# Charge and packing in a minibinder for the RimM PRC barrel protein

A surface that mixes exposed hydrocarbon with acidic side chains poses two chemical problems at once: a binder has to cover the nonpolar patches, yet carboxylates are costly to remove from water without a partner. The site considered here is such a surface, on the ribosome maturation factor RimM PRC barrel domain-containing protein from a Cloacimonadota bacterium. All structures and effects described are predictions, and none rests on a binding measurement.

Target sequence: MQFSDLIGIGKLGGKEADGFYPVLVKSDYRPILLNIRDVYLIFNSDRVFFVTISEIEETGRKLRIKFAEDGIDEERQKHREVKIAIPKQESSKSLPESVIGFTAFFEGRNLGKITGFFHNNAQYVLEITDTQDEEILIPWVEHYIGKIDSDKEELTLLNMNELLDIQ

Starting design, an 81-residue minibinder: NLYKNMSPEEREMFKDIRVKSMILVYMLYLGASADELYAQLDEIKEAIKAVRERPNPHEEALRKAERKAEELQREVERAAQ

Predicted complex (target, then binder):
Amino acid sequence: MQFSDLIGIGKLGGKEADGFYPVLVKSDYRPILLNIRDVYLIFNSDRVFFVTISEIEETGRKLRIKFAEDGIDEERQKHREVKIAIPKQESSKSLPESVIGFTAFFEGRNLGKITGFFHNNAQYVLEITDTQDEEILIPWVEHYIGKIDSDKEELTLLNMNELLDIQ
Amino acid sequence: NLYKNMSPEEREMFKDIRVKSMILVYMLYLGASADELYAQLDEIKEAIKAVRERPNPHEEALRKAERKAEELQREVERAAQ
């Protein structure tokens, strides 16, 4: 299978004791994931599983899923990163590019301007430059990215204490 | 700016360390298994070692990265219990 025919919509966490896997789903794809039954798990270039979601547990912003197939955990344990993917839908999704130049706020505090972004092995990462020319890196994920106000050119960030400590 | 006098190569190496650390923080939130958490922690430590092995590494940035890795180690140990 050509991986270029798939689009990553999230990442699969490690299996929990009750058999569920926590998932990180891009905000634009969360409604899609909640309404589909079959997804691809991409472990590496030679290992892709086509799997069926048997259960979805939604608690606030947290999402956990259980699969119908056996053997997923055995393969999951061998890989540091596992992507959840679906077939491409033709249209590009909103990218972090749309927030370049916005001001980022956390709990009312101005952290700086979004000056760029890049993609790593797992997700897009925003680059914020503060007034001291210090760089702050923020994963482009719902856990950290809150409200986007295009009219004011403002981005509200969430849960930043855990990330600021490691910058 | 802690990184202002670094070569572009060294700046990218420190950025790599920070990215790997953000991944570990998010893995802790997602409830990754102990094996996955320790594997990611090892990736962070190897990236730090690569900087330390340079001829003239930026010592202040390196010590900061090492302190943060030690903090993450304690978080992983706590989560793994």

Binder helix 1 makes most of the starting contacts. Its K15 and R18 meet the target strands bearing E127, E135 and L137, while V19 lies against the target's F118. Further along, M22 and V25 cover a hydrophobic patch around the target's L163, and Y26 and Y29 reach the target loop containing H143. Binder helix 3 sits beside the target's last residues, D165 to Q167. All mutations are in the binder, and residues numbered above 81 always belong to the target. Each mutant is built on and compared with the baseline, the best design up to that point.

## The acidic strands and the edges of the site

The first mutant combines L2F, in the N-terminal loop, with R18E, in helix 1, and is expected to be a much weaker binder. R18 forms a salt bridge with the target's E135 and rests against L137, whereas L2 only grazes E134. The mutant cannot be placed reliably on the target. Repulsion between E18 and E135 is a likely cause, although L2F may contribute.

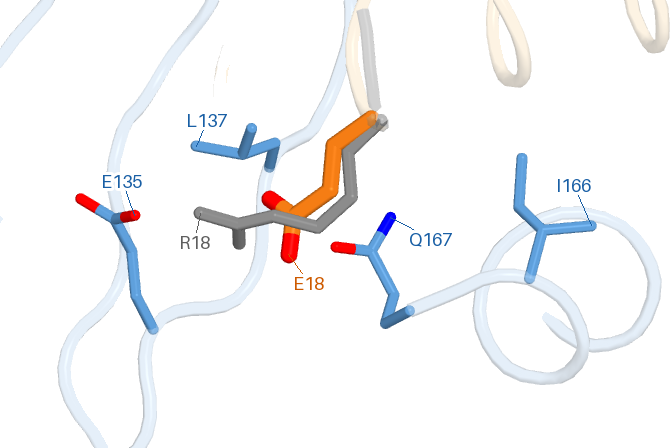
R18E overlaid on the baseline pose, with the old side chain in gray, the new one in orange and target residues E135, L137, I166 and Q167 in blue. Here and below, any dashes link polar atoms that lie close in one sampled model; only those that persist from model to model count as bonds in the text.

Together, L2F, K15A, K68Y and E71R are expected to give a weaker binder. On helix 3, R71 turns a like-charge encounter with the target's D165 into a salt bridge, and Y68 hydrogen-bonds to the backbone of E162, where K68 uses that of D165. On helix 1, however, alanine gives up the salt bridges from K15 to E127 and E135, along with its packing against F118. F2 finds no lasting contact, and the binder shifts, drawing V19 away from F118. The losses on helix 1 plausibly outweigh the new ion pair.

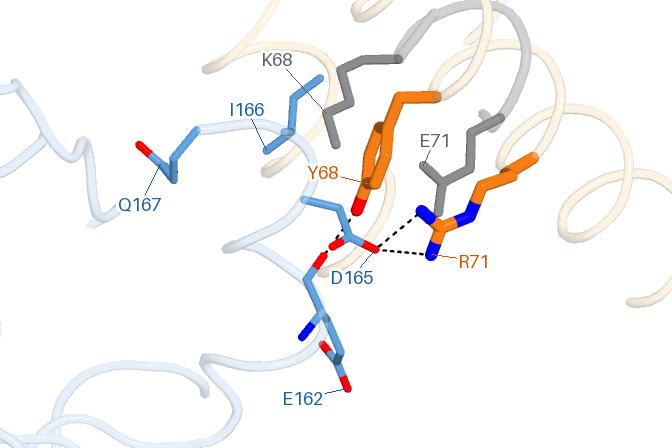
K68Y and E71R beside target residues E162, D165, I166 and Q167.

A much weaker binder is expected from R18H, G31H, E36Q and A39Y, and no dependable pose emerges. Of the original residues, only R18 holds a steady contact; G31 lies in a loop and the other two in helix 2. Histidine, shorter and mostly neutral, probably cannot maintain the bridge to the target's E135, though the other mutations could act through the fold.

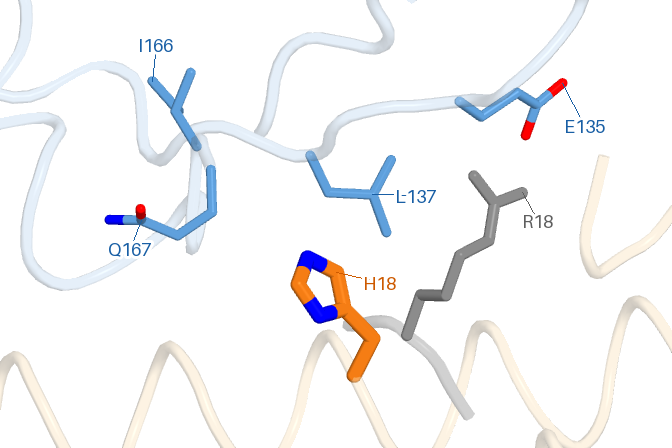
R18H near target residues E135, L137, I166 and Q167.

With N1S and Y29A, the design is expected to be a stronger binder, and it becomes the baseline. S1 merely brushes the target's E134, where N1 makes hydrogen bonds to D133 and E134. At the far end of helix 1, A29 still meets H143 without an aromatic ring. The binder resettles: M22 gains I138 and leaves I166, V19 leaves N120, and K64 loses its hydrogen bond to the backbone of Q167. These changes, mostly losses, do not readily explain the improvement.

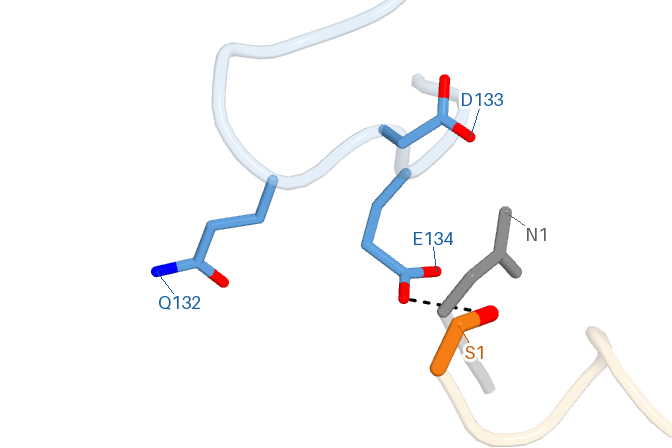
N1S beside target residues Q132, D133 and E134.

## The hydrophobic centre and its flanks

The mutant carrying V19I and M22D is expected to bind far more weakly. In the baseline, V19 touches the target's F118, and M22 lies among V125, L137, I138, P139 and L163. No credible complex is obtained for the mutant. Aspartate would bring a charge into these nonpolar surroundings, which makes it a likelier cause than the extra carbon of isoleucine.

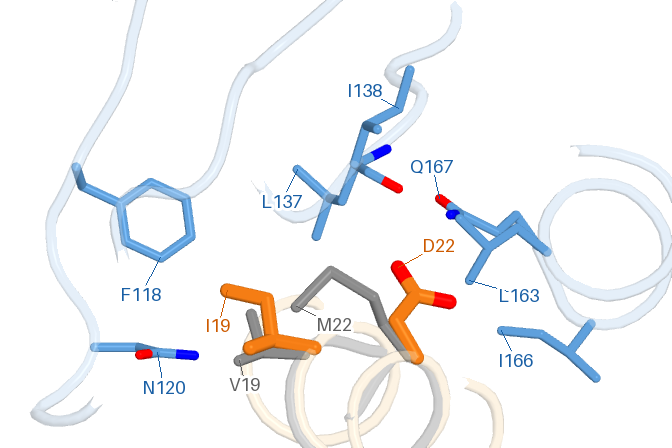
M22D and V19I overlaid on the baseline pose, near target residues F118, L137, I138 and L163.

Combining V19S, M22W, Y26S and K68Y is also expected to make a much weaker binder, with its placement unresolved. The serines remove nonpolar surface that V19 offers to the target's F118 and Y26 offers to V141, H143 and Y144. A rigid tryptophan may not fit where flexible methionine does, and K68Y removes the amine that bonds to the backbone of D165. No single mutation can be held responsible.

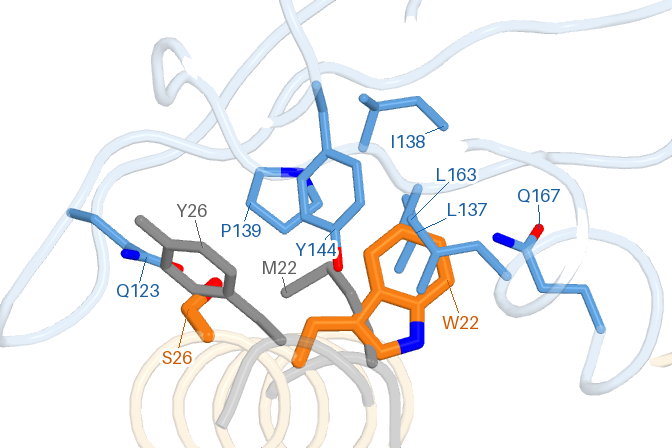
M22W and Y26S among target residues L137, I138, P139, Y144 and L163.

For S1L with A29T, the expectation is a much weaker binder. Like the residues they replace, L1 skims the target's E134 and T29 sits against H143. Elsewhere, V19 regains N120, while L72 on helix 3 parts from I166. That lost hydrophobic contact may matter, but such modest changes leave the size of the effect unexplained.

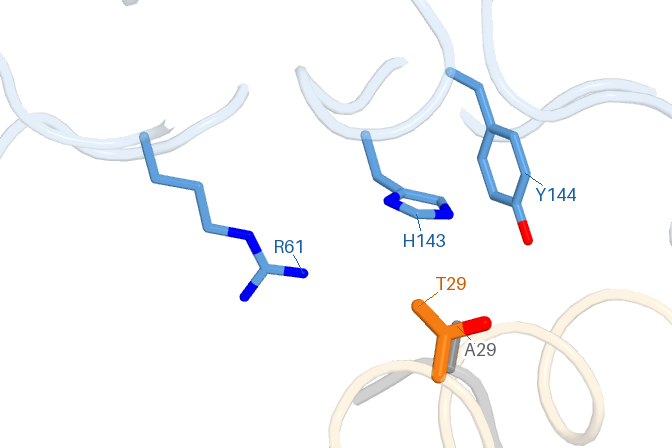
A29T with target residues R61, H143 and Y144.

On helix 3, K64S and K68F are expected to yield a far weaker binder. K64 hardly reaches the target's Q167, but K68 donates a hydrogen bond to the backbone of D165 and lies along I166. Phenylalanine could supply the packing but not the hydrogen bond, and both mutations remove positive charge near an acidic surface. These remain inferences, since the mutant has no trustworthy pose.

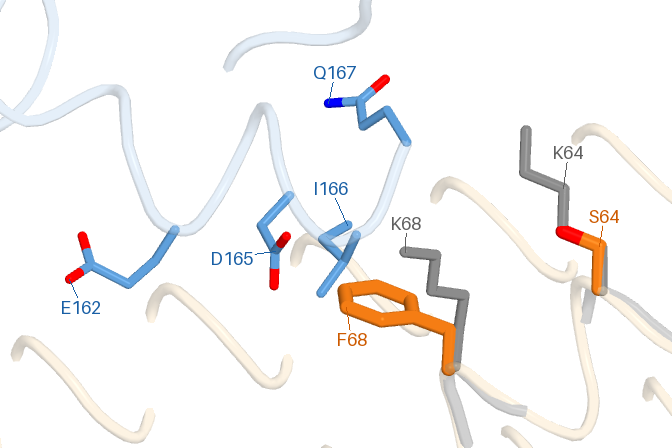
K68F and K64S overlaid on the baseline pose, beside target residues D165, I166 and Q167.

The pair K15N and R18Q is expected to make the binder much weaker. In the baseline, K15 bridges the target's E127 and E135, R18 also pairs with E135, and their aliphatic stems between them cover F118 and L137. Shorter, neutral amides cannot form these ion pairs, which may be why no convincing binding mode is found.

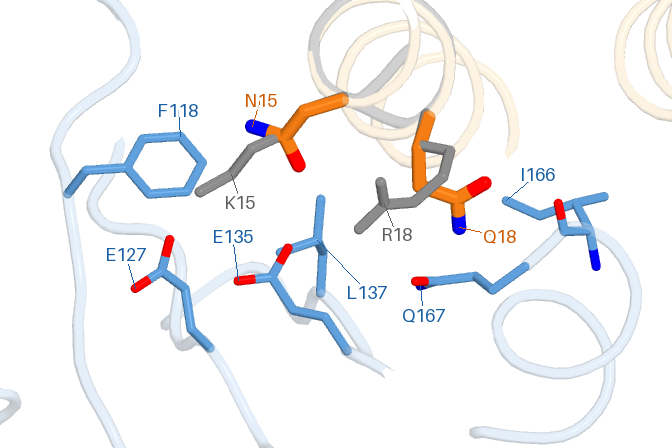
K15N and R18Q overlaid on the baseline pose, facing target residues F118, E127, E135 and L137.

A mutant with V25L and E71L is expected to be a much weaker binder and cannot be positioned with confidence. V25 fits against E162, L163 and I166 on the target helix, while E71 makes only glancing contact with D165. Leucine preserves the hydrophobic character of position 25, so any harm there probably comes from its greater length or different branching.

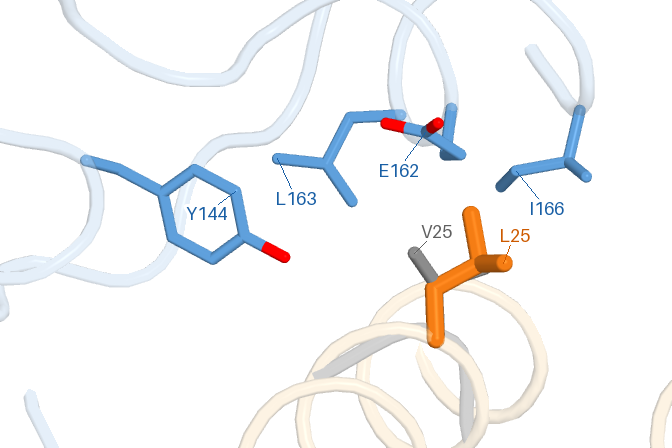
V25L overlaid on the baseline pose, near target residues Y144, E162, L163 and I166.

Introducing K15E, R18V, V25F and Y26M along helix 1 is expected to produce a far weaker binder. The mutations put an acid opposite the target's E127 and E135, remove the arginine bridge, enlarge the residue facing L163, and take away the ring that lies against V141, H143 and Y144. Any of these could account for the absence of a reliable pose.

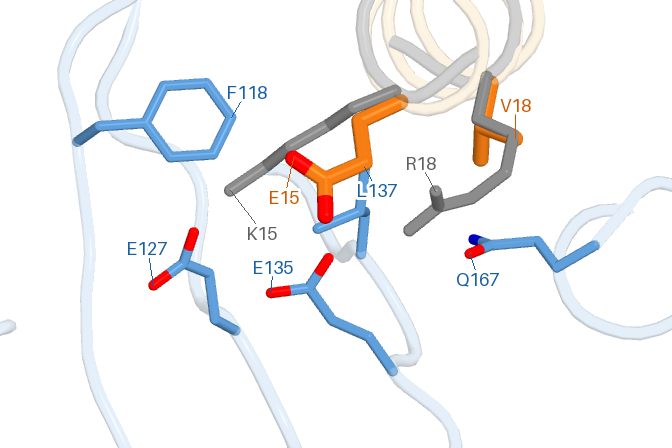
K15E and R18V overlaid on the baseline pose, facing target residues F118, E127, E135 and L137.

R18S with V25L is likewise expected to give a much weaker binder, again without a well-defined complex. Serine has neither the charge to pair with the target's E135 nor much surface to cover L137. Leucine at position 25 may crowd the target helix, but here too its effect cannot be separated from that of its companion.

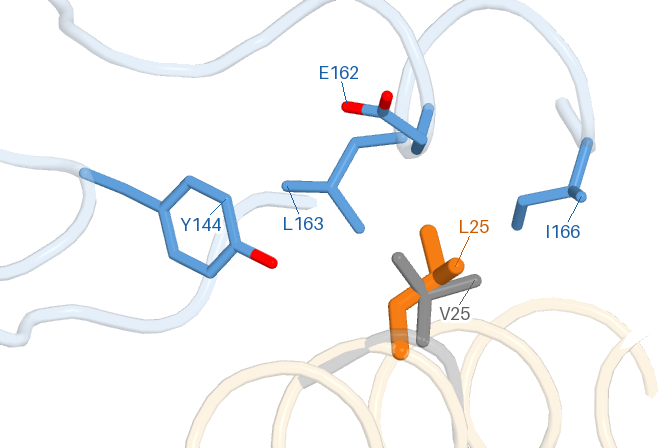
V25L superimposed on the baseline pose, with target residues Y144, E162, L163 and I166.

## The middle turns of helix 1

The mutant bearing R18Y and S21M is expected to be a stronger binder, and both mutations enter the baseline. Y18 leaves the target's E135 and L137 to lie against I166 and Q167, while M21 lightly touches L163 as well as the I166 that S21 grazes. The binder shifts, so that V19 moves from F118 to V125 and L137, K15 loses F118 and its bridge to E127, and S1 closes on E134. The salt bridge at position 18 is thus dispensable in this setting, perhaps because an aromatic ring supports an alternative packing arrangement.

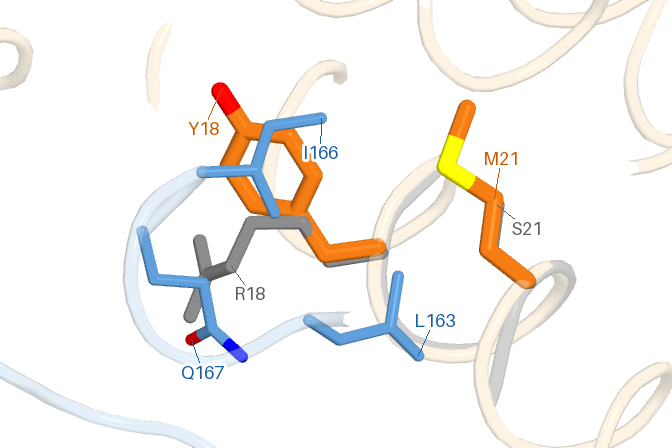
R18Y and S21M near target residues L163, I166 and Q167, with the earlier binder overlaid on the new pose.

Pairing the reversion Y18R with V19T is expected to give a much weaker binder. R18 returns to the target's E135 and L137, K15 recovers F118 and E127, and T19 meets F118 and N120 instead of V125 and L137. In this shift, M22 gains V125 but loses both its packing and its backbone hydrogen bond with Y144, and S1 loosens from E134. The restored salt bridges apparently do not compensate for these losses or for the more polar residue at position 19.

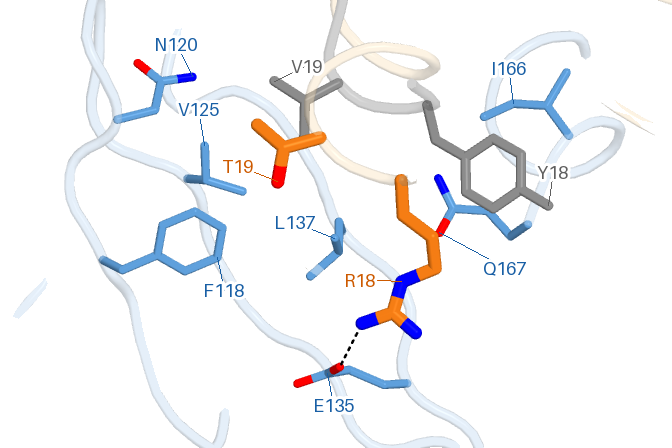
V19T and Y18R with target residues F118, N120, V125, E135 and L137.

When V19T is combined with E70A, a far weaker binder is again expected, this time with no clear pose. E70, on helix 3, has no persistent target contact, so suspicion falls on position 19. Threonine resembles valine in shape, but its hydroxyl would be poorly accommodated against the target's V125 and L137.

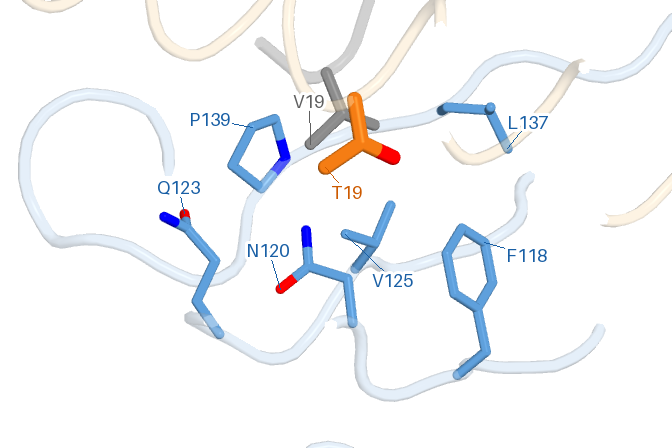
V19T among target residues F118, N120, V125, L137 and P139.

With Y18R, V19T, M22V and K64H together, the design is expected to be a stronger binder, and it replaces the baseline. As the binder shifts, R18 leaves the target's I166 and Q167 for E135 and L137, T19 settles against F118, and K15 regains F118 and E127. V22 contacts P139, L163 and Q167, giving up the reach of methionine to I138, Y144 and M160. V25 gains E162, Y26 loses its contacts with E142, and H64 stays marginal, just reaching Q167.

Since Y18R and V19T alone are strongly unfavourable, the difference lies with M22V, K64H or both. The central position of V22 makes it the likelier contributor, possibly because a compact side chain lets helix 1 seat well while its salt bridges are engaged.

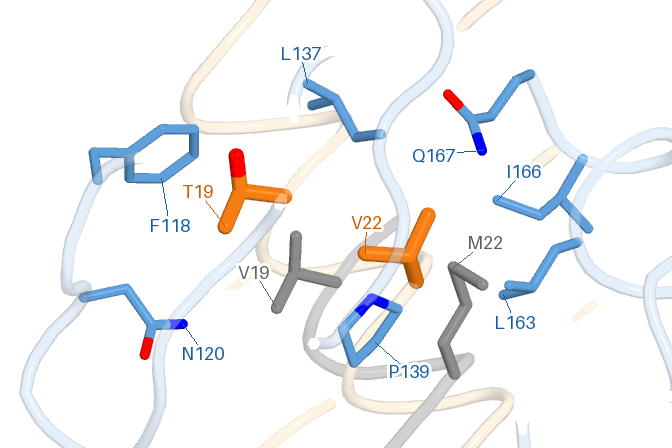
M22V and V19T beside target residues F118, L137, P139, L163 and Q167.

The mutant with A29Y and D42N is expected to bind about as strongly as the baseline, which is retained. Y29 touches the target's H143 just as A29 does, position 42 on helix 2 has no steady contact either way, and V25 loses E162. The larger ring appears to add little at this edge.

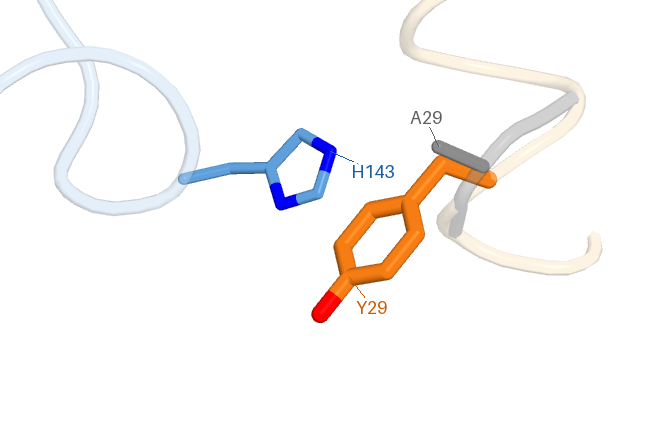
A29Y against target residue H143.

From K15R, T19I, V22T and A29Y, a much weaker binder is expected. Many contacts survive: R15 bridges the target's E127 and E135, I19 meets F118, and Y29 meets H143, while K68 gains a salt bridge with D165. T22, however, brings a hydroxyl to P139 and L163 and no longer touches Q167. Packing also thins nearby, as positions 15 and 18 leave L137, I23 leaves P139 and V25 leaves E162. Polarity at the hydrophobic centre is a reasonable explanation, though this mutant does not isolate it.

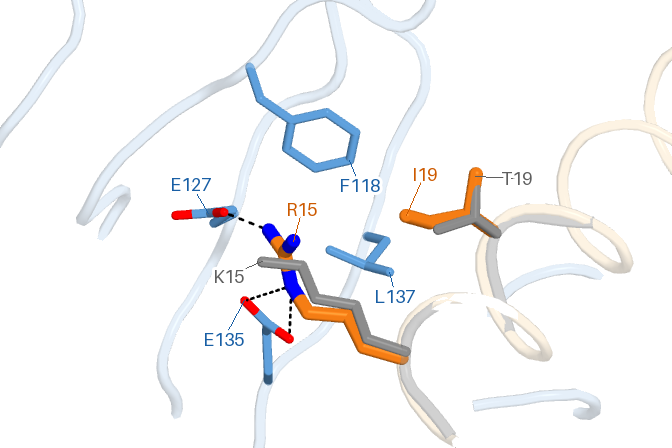
K15R and T19I near target residues F118, E127, E135 and L137, with the earlier binder overlaid on the new pose.

## The interface as a whole

The best design is the baseline established by Y18R, V19T, M22V and K64H. It differs from the starting design by N1S, V19T, S21M, M22V, Y29A and K64H, and is expected to be a much stronger binder than that design.

Final sequence: SLYKNMSPEEREMFKDIRTKMVILVYMLALGASADELYAQLDEIKEAIKAVRERPNPHEEALRHAERKAEELQREVERAAQ

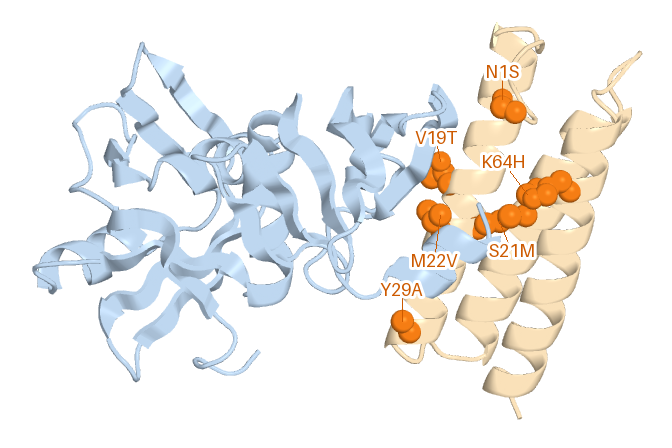
The final complex, with the target in pale blue, the binder in pale orange and side chains that differ from the start as orange spheres.

In this confidently modelled interface, helix 1 carries most of the contacts. The predictions favour long cationic side chains at binder positions 15 and 18, which pair with the target's E127 and E135 while covering F118 and L137. Tyrosine at 18 is a workable alternative, seen with M21 in a shifted pose. Position 19 suits a small branched residue, with threonine favoured only in the company of V22 and H64.

At the centre, the predictions favour compact nonpolar residues, valine at both 22 and 25, against the target's P139, L163 and I166, supported by the binder's M21 and I23. Around them, aromatic Y26 covers the target's H143 loop, alanine suffices at 29, and S1 hydrogen-bonds to E134. From helix 3, K68 bonds to the backbone of D165 and joins L72 against I166.

The changes to avoid are inferred from combined mutations: acidic or short side chains at 15 and 18, a charged, polar or very bulky residue at 22, larger side chains at 25, and loss of the ring at 26 or the lysine at 68. Overall, the predictions favour a closely fitted nonpolar centre flanked by positive charge, and added salt bridges alone do not ensure an improvement.